Student: The target is a bacterial stress-response A/B barrel domain-containing protein.

Target sequence: MIRHIVMVKLPQEIRAEAVEAIEAGMAPLPGKLSEIKYMDVGANISSSPKAHDLAIVLDFEDEAGLGVFAADPDHKEVVSYIRSRAESISIVDYVL

Starting nanobody, numbered sequentially along the chain: EVQLVESGGGLVQAGGSLRLSCVASGIELEGILLAWYRQPPGNERDWVATILFKQTDYADSVKGRFTVSRDNAKNTLYLQMNSLEPEDTATYYCWDELHNIWGQGTLVTVSS

Predicted starting complex, target first:
Amino acid sequence: MIRHIVMVKLPQEIRAEAVEAIEAGMAPLPGKLSEIKYMDVGANISSSPKAHDLAIVLDFEDEAGLGVFAADPDHKEVVSYIRSRAESISIVDYVL
Amino acid sequence: EVQLVESGGGLVQAGGSLRLSCVASGIELEGILLAWYRQPPGNERDWVATILFKQTDYADSVKGRFTVSRDNAKNTLYLQMNSLEPEDTATYYCWDELHNIWGQGTLVTVSS
């Protein structure tokens, strides 16, 4: 099992809108892609200056499943939305 | 140069249909919040529809009659307008929210 974690930092002026948009874009993907074994999208609750604004957590059985997710057009559109607006994107993948 | 170019406007009888297109150049539309607005003759510009990903929203006056869609491979935004009414007569504009760019507009005239 592979866990894929993405943390996103967003400009303050668009933070609430962008978090909602990313949540909405991610929400249908588990119903579409059986390769997603777990998904959680969570908005930050910390006031720490080191905090990011949103985390996306996904589990895949293997790298093949991660590859299917990475190539999905609906997922790619969410990635393009994030990339054009985010101040920072951090990623970690690890074996469960 | 970044441009949005609308097309597909024209004269149509009430009850008819039109499909508007908005083609982008100089930018890729993938991941951009896009909208249609319209300006009736002598009036202010009114919001019509918005699309982000597969999420769509519509003004109450067009809900159920108009469908916004996008084709990212063709870098194109669409507005399918069905059951047209004379009150739909306006110049229709596409809008790119991220860059705050408007097209030049395409005129739709609905006759009774």

Tutor: The structures and effects on binding are all computed estimates that have not been tested experimentally.

Student: What does F53I do in the nanobody's CDR2?

Tutor: The modelled interface deteriorates sharply. F53 rests against the target's A21, G25, E77, V78 and Y81, a largely nonpolar helical surface, whereas the variant has no reliable placement. The smaller isoleucine may supply too little contact in this sequence. The starting design remains the parent sequence.

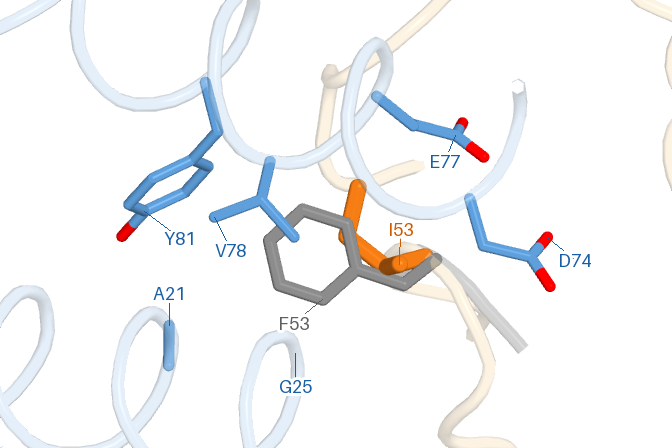
F53I is overlaid on the parent's pose near target A21, V78 and Y81, with the old side chain gray, the new one orange and target residues blue. Throughout, dashed lines are the polar contacts of just the one model drawn; the description keeps to bonds found in a majority of the models.

Student: What about E30S, in CDR1?

Tutor: The calculation is essentially indifferent. E30 lies against the target's E77 and S80 and hydrogen-bonds to S80. Serine gives up the packing but still makes a hydrogen bond, so the glutamate seems dispensable here. The substitution is not kept.

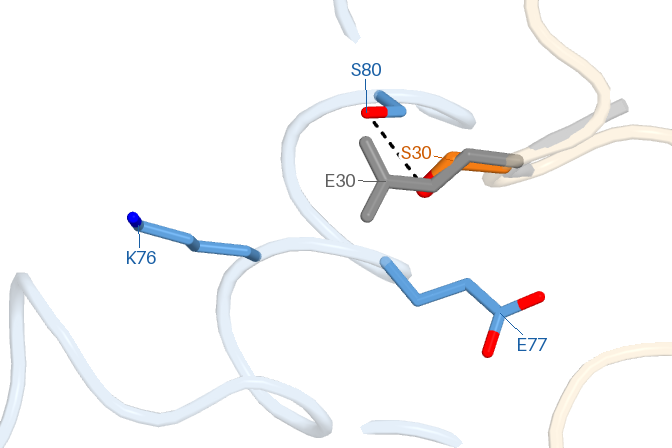
E30S is shown beside target K76, E77 and S80.

Student: And I32Q+F53I?

Tutor: That pair is strongly disfavored by the calculation. I32, in CDR1, only grazes the target's R85, and the variant cannot be positioned with confidence. Losing the F53 ring was already damaging, and glutamine at 32 does not make up for it.

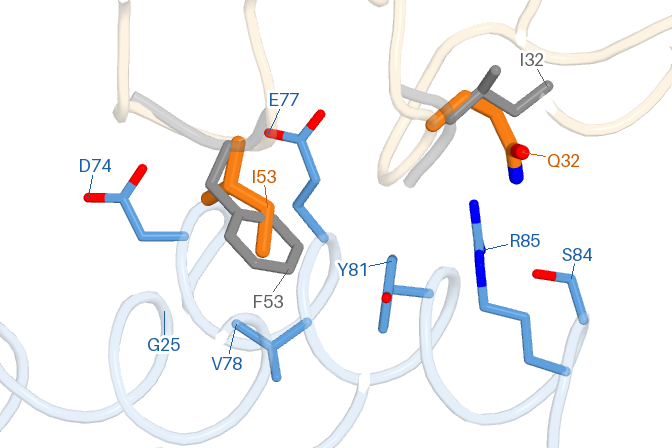
I32Q+F53I is overlaid on the parent's pose near target V78, Y81, S84 and R85.

Student: How does E30D+L98E fare?

Tutor: The modelled interface deteriorates badly, and no dependable pose emerges. Aspartate shortens the side chain that meets the target's E77 and S80, while glutamate replaces the CDR3 leucine lying against the target's R85. Offering arginine an opposite charge is evidently not enough in this pair, though either substitution could be responsible.

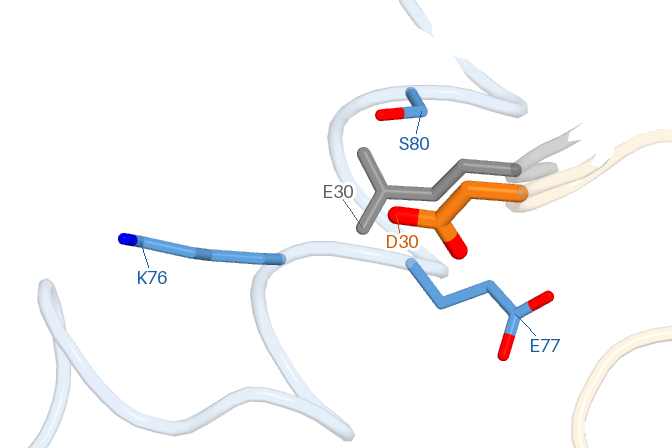
E30D is overlaid on the parent's pose beside target K76, E77 and S80.

Student: What happens with L98G alone?

Tutor: The calculation strongly disfavors it. Glycine removes the side chain that touches the target's R85, and the binding arrangement becomes uncertain. Arginine has a hydrocarbon stretch that leucine can cover, so that contact may matter, although glycine could also loosen CDR3.

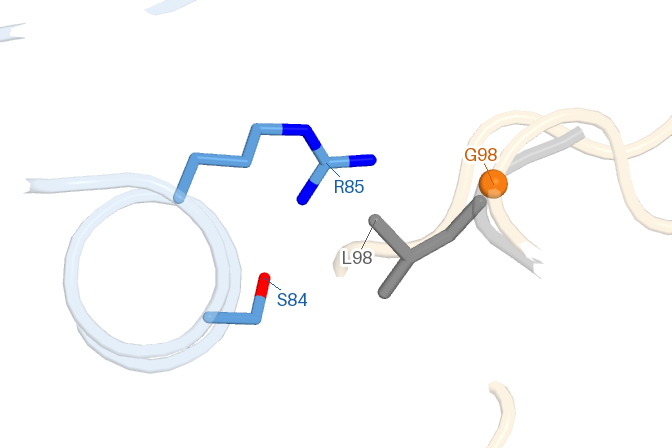
L98G is overlaid on the parent's pose near target S84 and R85.

Student: Where does E30L+F53I lead?

Tutor: The modelled interface improves, and this becomes the parent sequence. L30 still lies against the target's E77 and S80, with a backbone hydrogen bond to S80. I53 retains the phenylalanine's contacts except G25. Nearby, the binder's L52 gains target E17 and A21, and its Q55 gains A21, while its G31 loses backbone hydrogen bonds to E77 and R85.

Since F53I alone fares so poorly, E30L is what makes it workable. Perhaps leucine keeps the packing while removing a negative charge near E77, letting the loops settle differently.

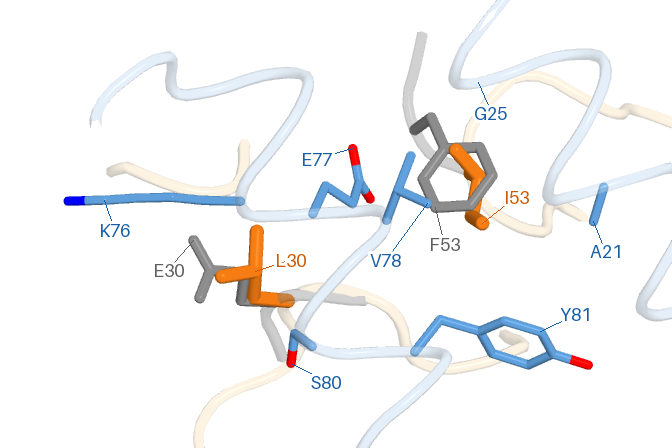
E30L+F53I is shown with target A21, E77, V78, S80 and Y81.

Student: From there, what does G31S+I53Y do?

Tutor: It is heavily disfavored, with no trustworthy pose. The binder's G31 sits just within reach of target E77, S80 and Y81, where a side chain might crowd it. Tyrosine brings bulk and a hydroxyl to the patch that I53 occupies. The two effects cannot be separated.

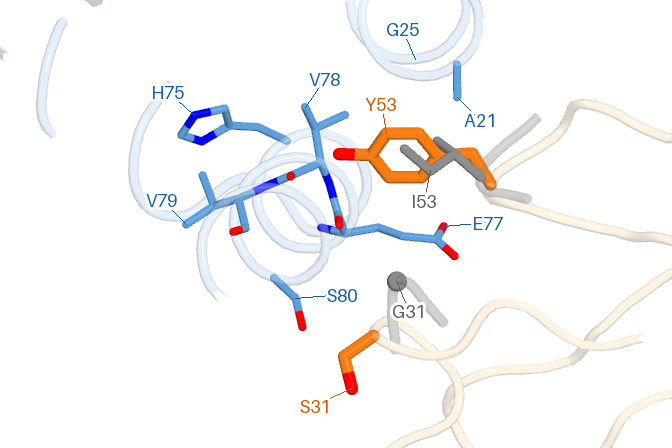
G31S+I53Y is overlaid on the parent's pose near target A21, E77, V78 and S80.

Student: And I32Q on this parent sequence?

Tutor: The calculation favors it, so it is carried forward. I32 has no consistent contact, but glutamine's amide hydrogen-bonds to the target's S80, including its backbone, and to S84, a good match for small polar residues. The binder's L30 also gains target K76, its K54 rests against D74, and its I53 trades E77 for I22. Glutamine could not rescue F53I while position 30 was glutamate, so the background matters.

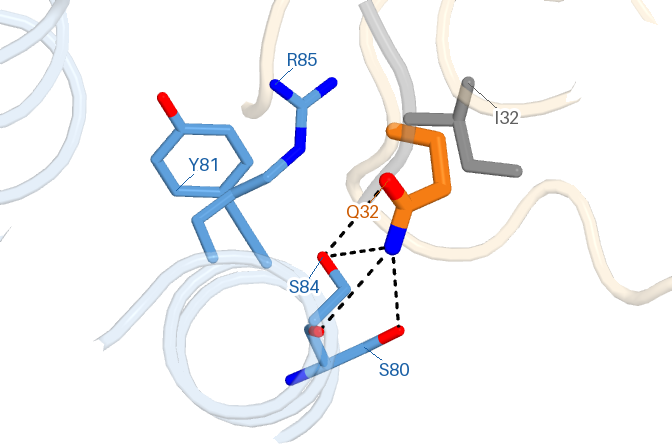
I32Q is shown with target S80, Y81, S84 and R85.

Student: What comes of L33R+Q55K?

Tutor: The modelled interface deteriorates despite a new salt bridge. L33, in CDR1, only brushes the target's E17 and R85, whereas arginine lies against E17 and pairs with its charge. But K55 touches only target E20, where Q55 also reaches A21 and A24. The binder's I53 regains E77, yet its L30 loses K76, its N72 stops packing against E77, and its Q32 loses the bond to the S80 backbone. The losses apparently outweigh the gains.

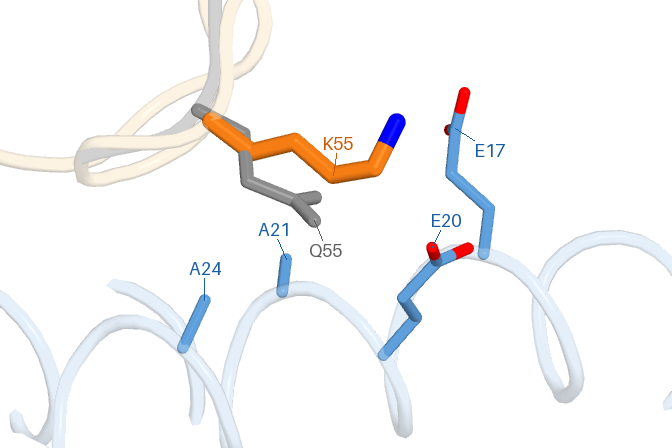
Q55K is shown with target E17, E20, A21 and A24.

Student: How about L30S?

Tutor: It is strongly disfavored by the calculation. L30 spans the target's K76, E77 and S80, and with serine the pose is no longer well defined. Serine was tolerated alongside F53, so removing charge cannot be leucine's whole contribution. With I53, its packing seems to be needed too.

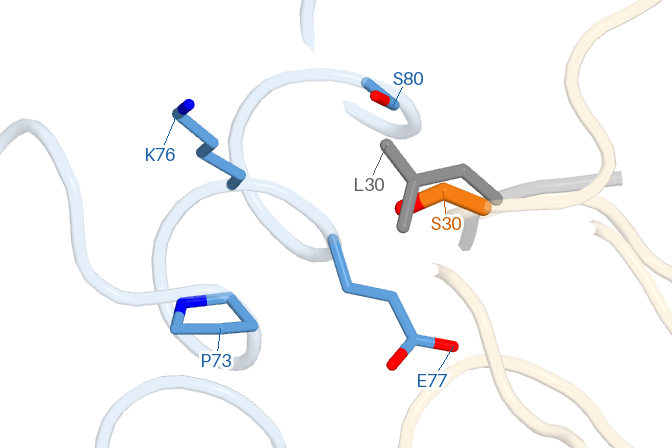
L30S is shown near target P73, K76, E77 and S80.

Student: And L30E+I53V?

Tutor: The modelled interface deteriorates severely, leaving no credible placement. Glutamate returns a negative charge to the vicinity of the target's E77, and valine shortens the side chain touching target A21, I22, V78 and Y81. This resembles the earlier trouble with E30 and I53 together, though valine's share is unknown.

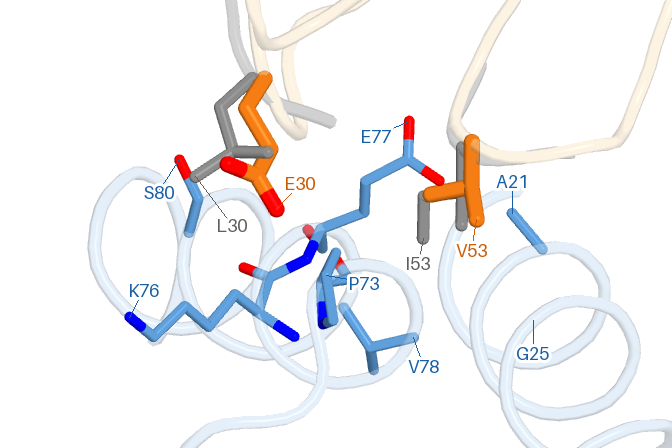
L30E+I53V is overlaid on the parent's pose near target A21, K76, E77, V78 and S80.

Student: What does D57K do, in CDR2?

Tutor: The modelled interface improves, and K57 joins the parent sequence. D57 makes no steady contact, and lysine only just reaches the target's E17, so direct contacts explain little. Reversing the charge near an acidic residue plausibly turns repulsion into attraction.

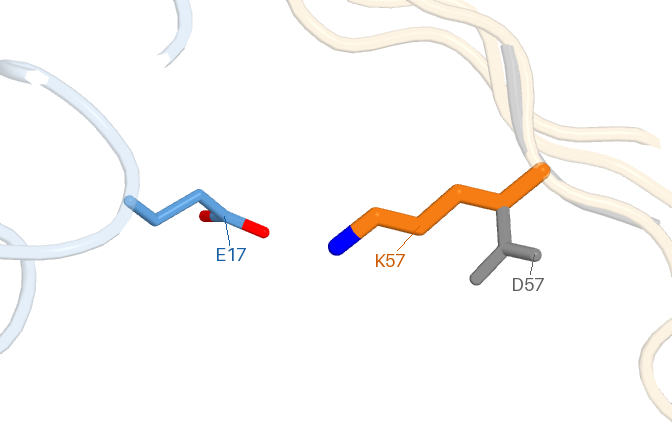
D57K is shown with target E17.

Student: Then L30F+G31D?

Tutor: The calculation disfavors that by a wide margin and settles on no reliable pose. Phenylalanine may be too bulky where L30 meets the target's K76, E77 and S80. Aspartate adds a side chain and a negative charge where G31 skims target E77 and Y81. Either could be the problem.

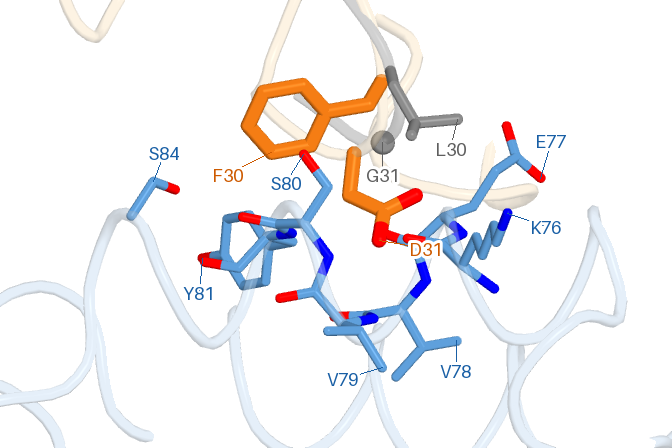
L30F+G31D is overlaid on the parent's pose near target K76, E77, S80 and Y81.

Student: What about K57N?

Tutor: It is disfavored, so lysine stays. The shorter, neutral asparagine loses the light touch on the target's E17. With both aspartate and asparagine behind lysine, positive charge or reach appears useful, beyond simply removing an acid.

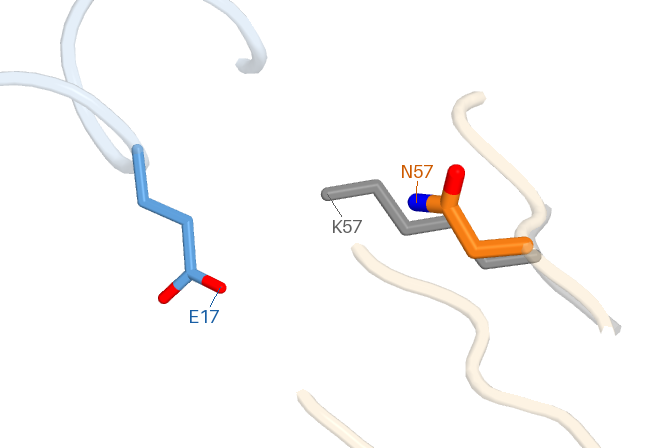
K57N is shown with target E17.

Student: How does Q55M+E97D turn out?

Tutor: The pair is favored by the calculation, and both substitutions are kept. M55 lies against the target's E20 and A21, without glutamine's contact to A24. In CDR3, D97 preserves the salt bridge that E97 makes with target R85, while the binder's L30 loses K76. Methionine may suit the nonpolar surface at A21, or aspartate may hold the bridge better, but the contacts show no obvious gain and neither change is tested alone.

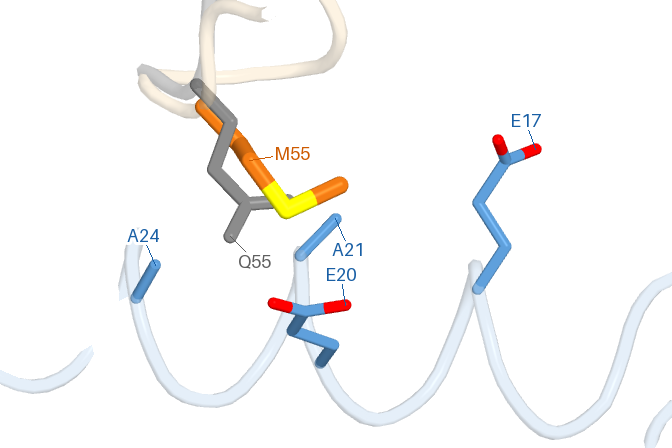
Q55M is shown with target E17, E20, A21 and A24.

Student: What is the effect of L52R+K54R?

Tutor: The modelled interface deteriorates drastically, and the pose becomes uncertain. In CDR2, L52 rests on the target's E17, A21 and Y81, and K54 forms salt bridges with its D74 and E77. Arginine at 52 would push charge into a partly nonpolar contact, while at 54 it keeps the charge but alters the shape. Either may interfere.

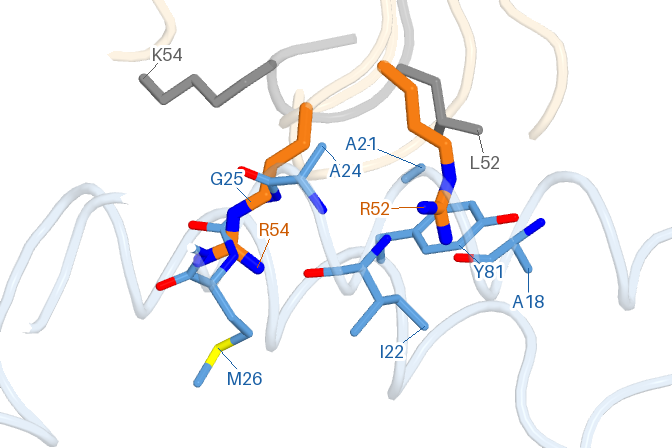
L52R+K54R is overlaid on the parent's pose near target A21, I22, G25 and Y81.

Student: And D97P+L98F?

Tutor: That variant is strongly disfavored. F98 still lies against the target's R85, as leucine does, but P97 has no lasting contact and the salt bridge disappears. Losing that charge pair is a likely cause, although proline's rigidity or the larger ring could contribute.

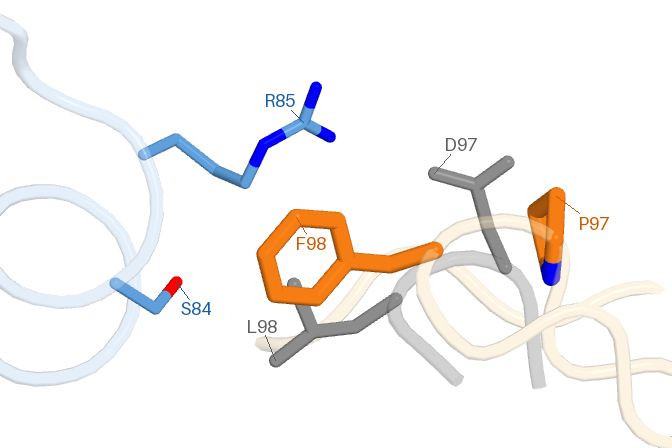
D97P+L98F is shown with target S84 and R85.

Student: What happens with L33F+D97S?

Tutor: The modelled interface deteriorates markedly. F33 makes fuller contact with the target's E17 than leucine does, and the binder's Q32 gains a hydrogen bond to target S80. S97, however, offers target R85 a hydrogen bond in place of a salt bridge. This again suggests that the acid at 97 matters, though it is never removed on its own.

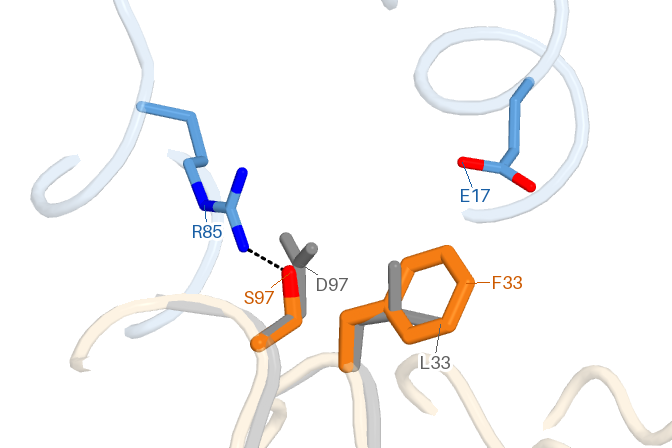
L33F+D97S is shown with target E17 and R85.

Student: What about G31R+K54R?

Tutor: The calculation strongly disfavors it and finds no convincing pose. Arginine might crowd the spot where G31 skirts the target's E77 and Y81, or fail to reproduce K54's salt bridges to target D74 and E77. Both variants containing K54R fare poorly, but each carries another substitution.

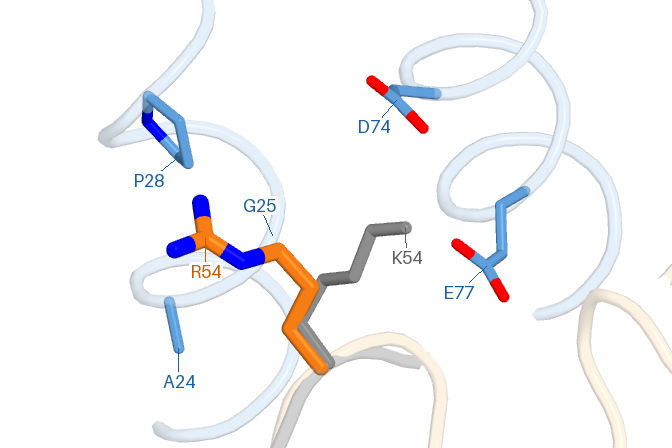
K54R is overlaid on the parent's pose near target G25, D74 and E77.

Student: Which design comes out best overall?

Tutor: The one carrying E30L+I32Q+F53I+Q55M+D57K+E97D. It is strongly favored over the starting design, and its interface is predicted with confidence.

Its sequence is: EVQLVESGGGLVQAGGSLRLSCVASGIELLGQLLAWYRQPPGNERDWVATILIKMTKYADSVKGRFTVSRDNAKNTLYLQMNSLEPEDTATYYCWDDLHNIWGQGTLVTVSS

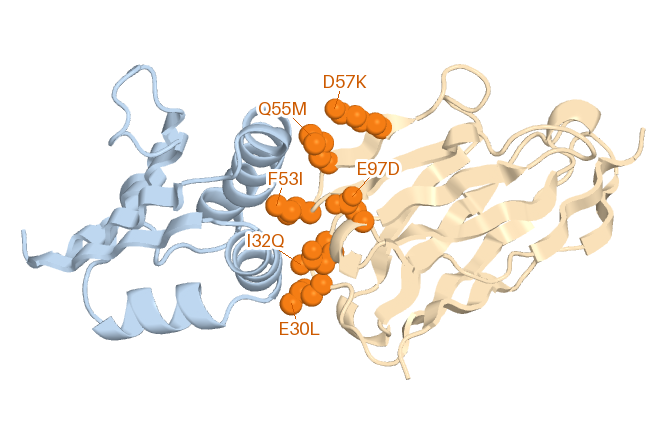
The final complex shows the target in pale blue and the binder in pale orange, with side chains that differ from the start as orange spheres.

Student: So what does this target want from a binder?

Tutor: The predictions favor a nonpolar center with polar partners around it. The binder's L52 and I53 cover the helical patch around target A21, I22, V78 and Y81, with M55 alongside on E20 and A21. I53 depends on leucine at binder position 30, which rests on target E77 and S80. Glutamine at 32 supplies a hydrogen bond to target S84.

On the acidic side, the binder's K54 pairs with target D74 and E77, and framework residues R70 and N72 add a salt bridge and a hydrogen bond to E77. Lysine is also preferred at binder position 57, near target E17. The target's R85 appears to want both an acid at binder position 97 and a nonpolar side chain, such as leucine, at 98.

The predictions argue against serine or glutamate at 30 when 53 is isoleucine, and against glycine at 98. More tentatively, since the evidence comes from paired substitutions, they favor keeping G31 and L33 and avoiding arginine at 52 or 54, tyrosine or valine at 53, and the loss of negative charge at 97.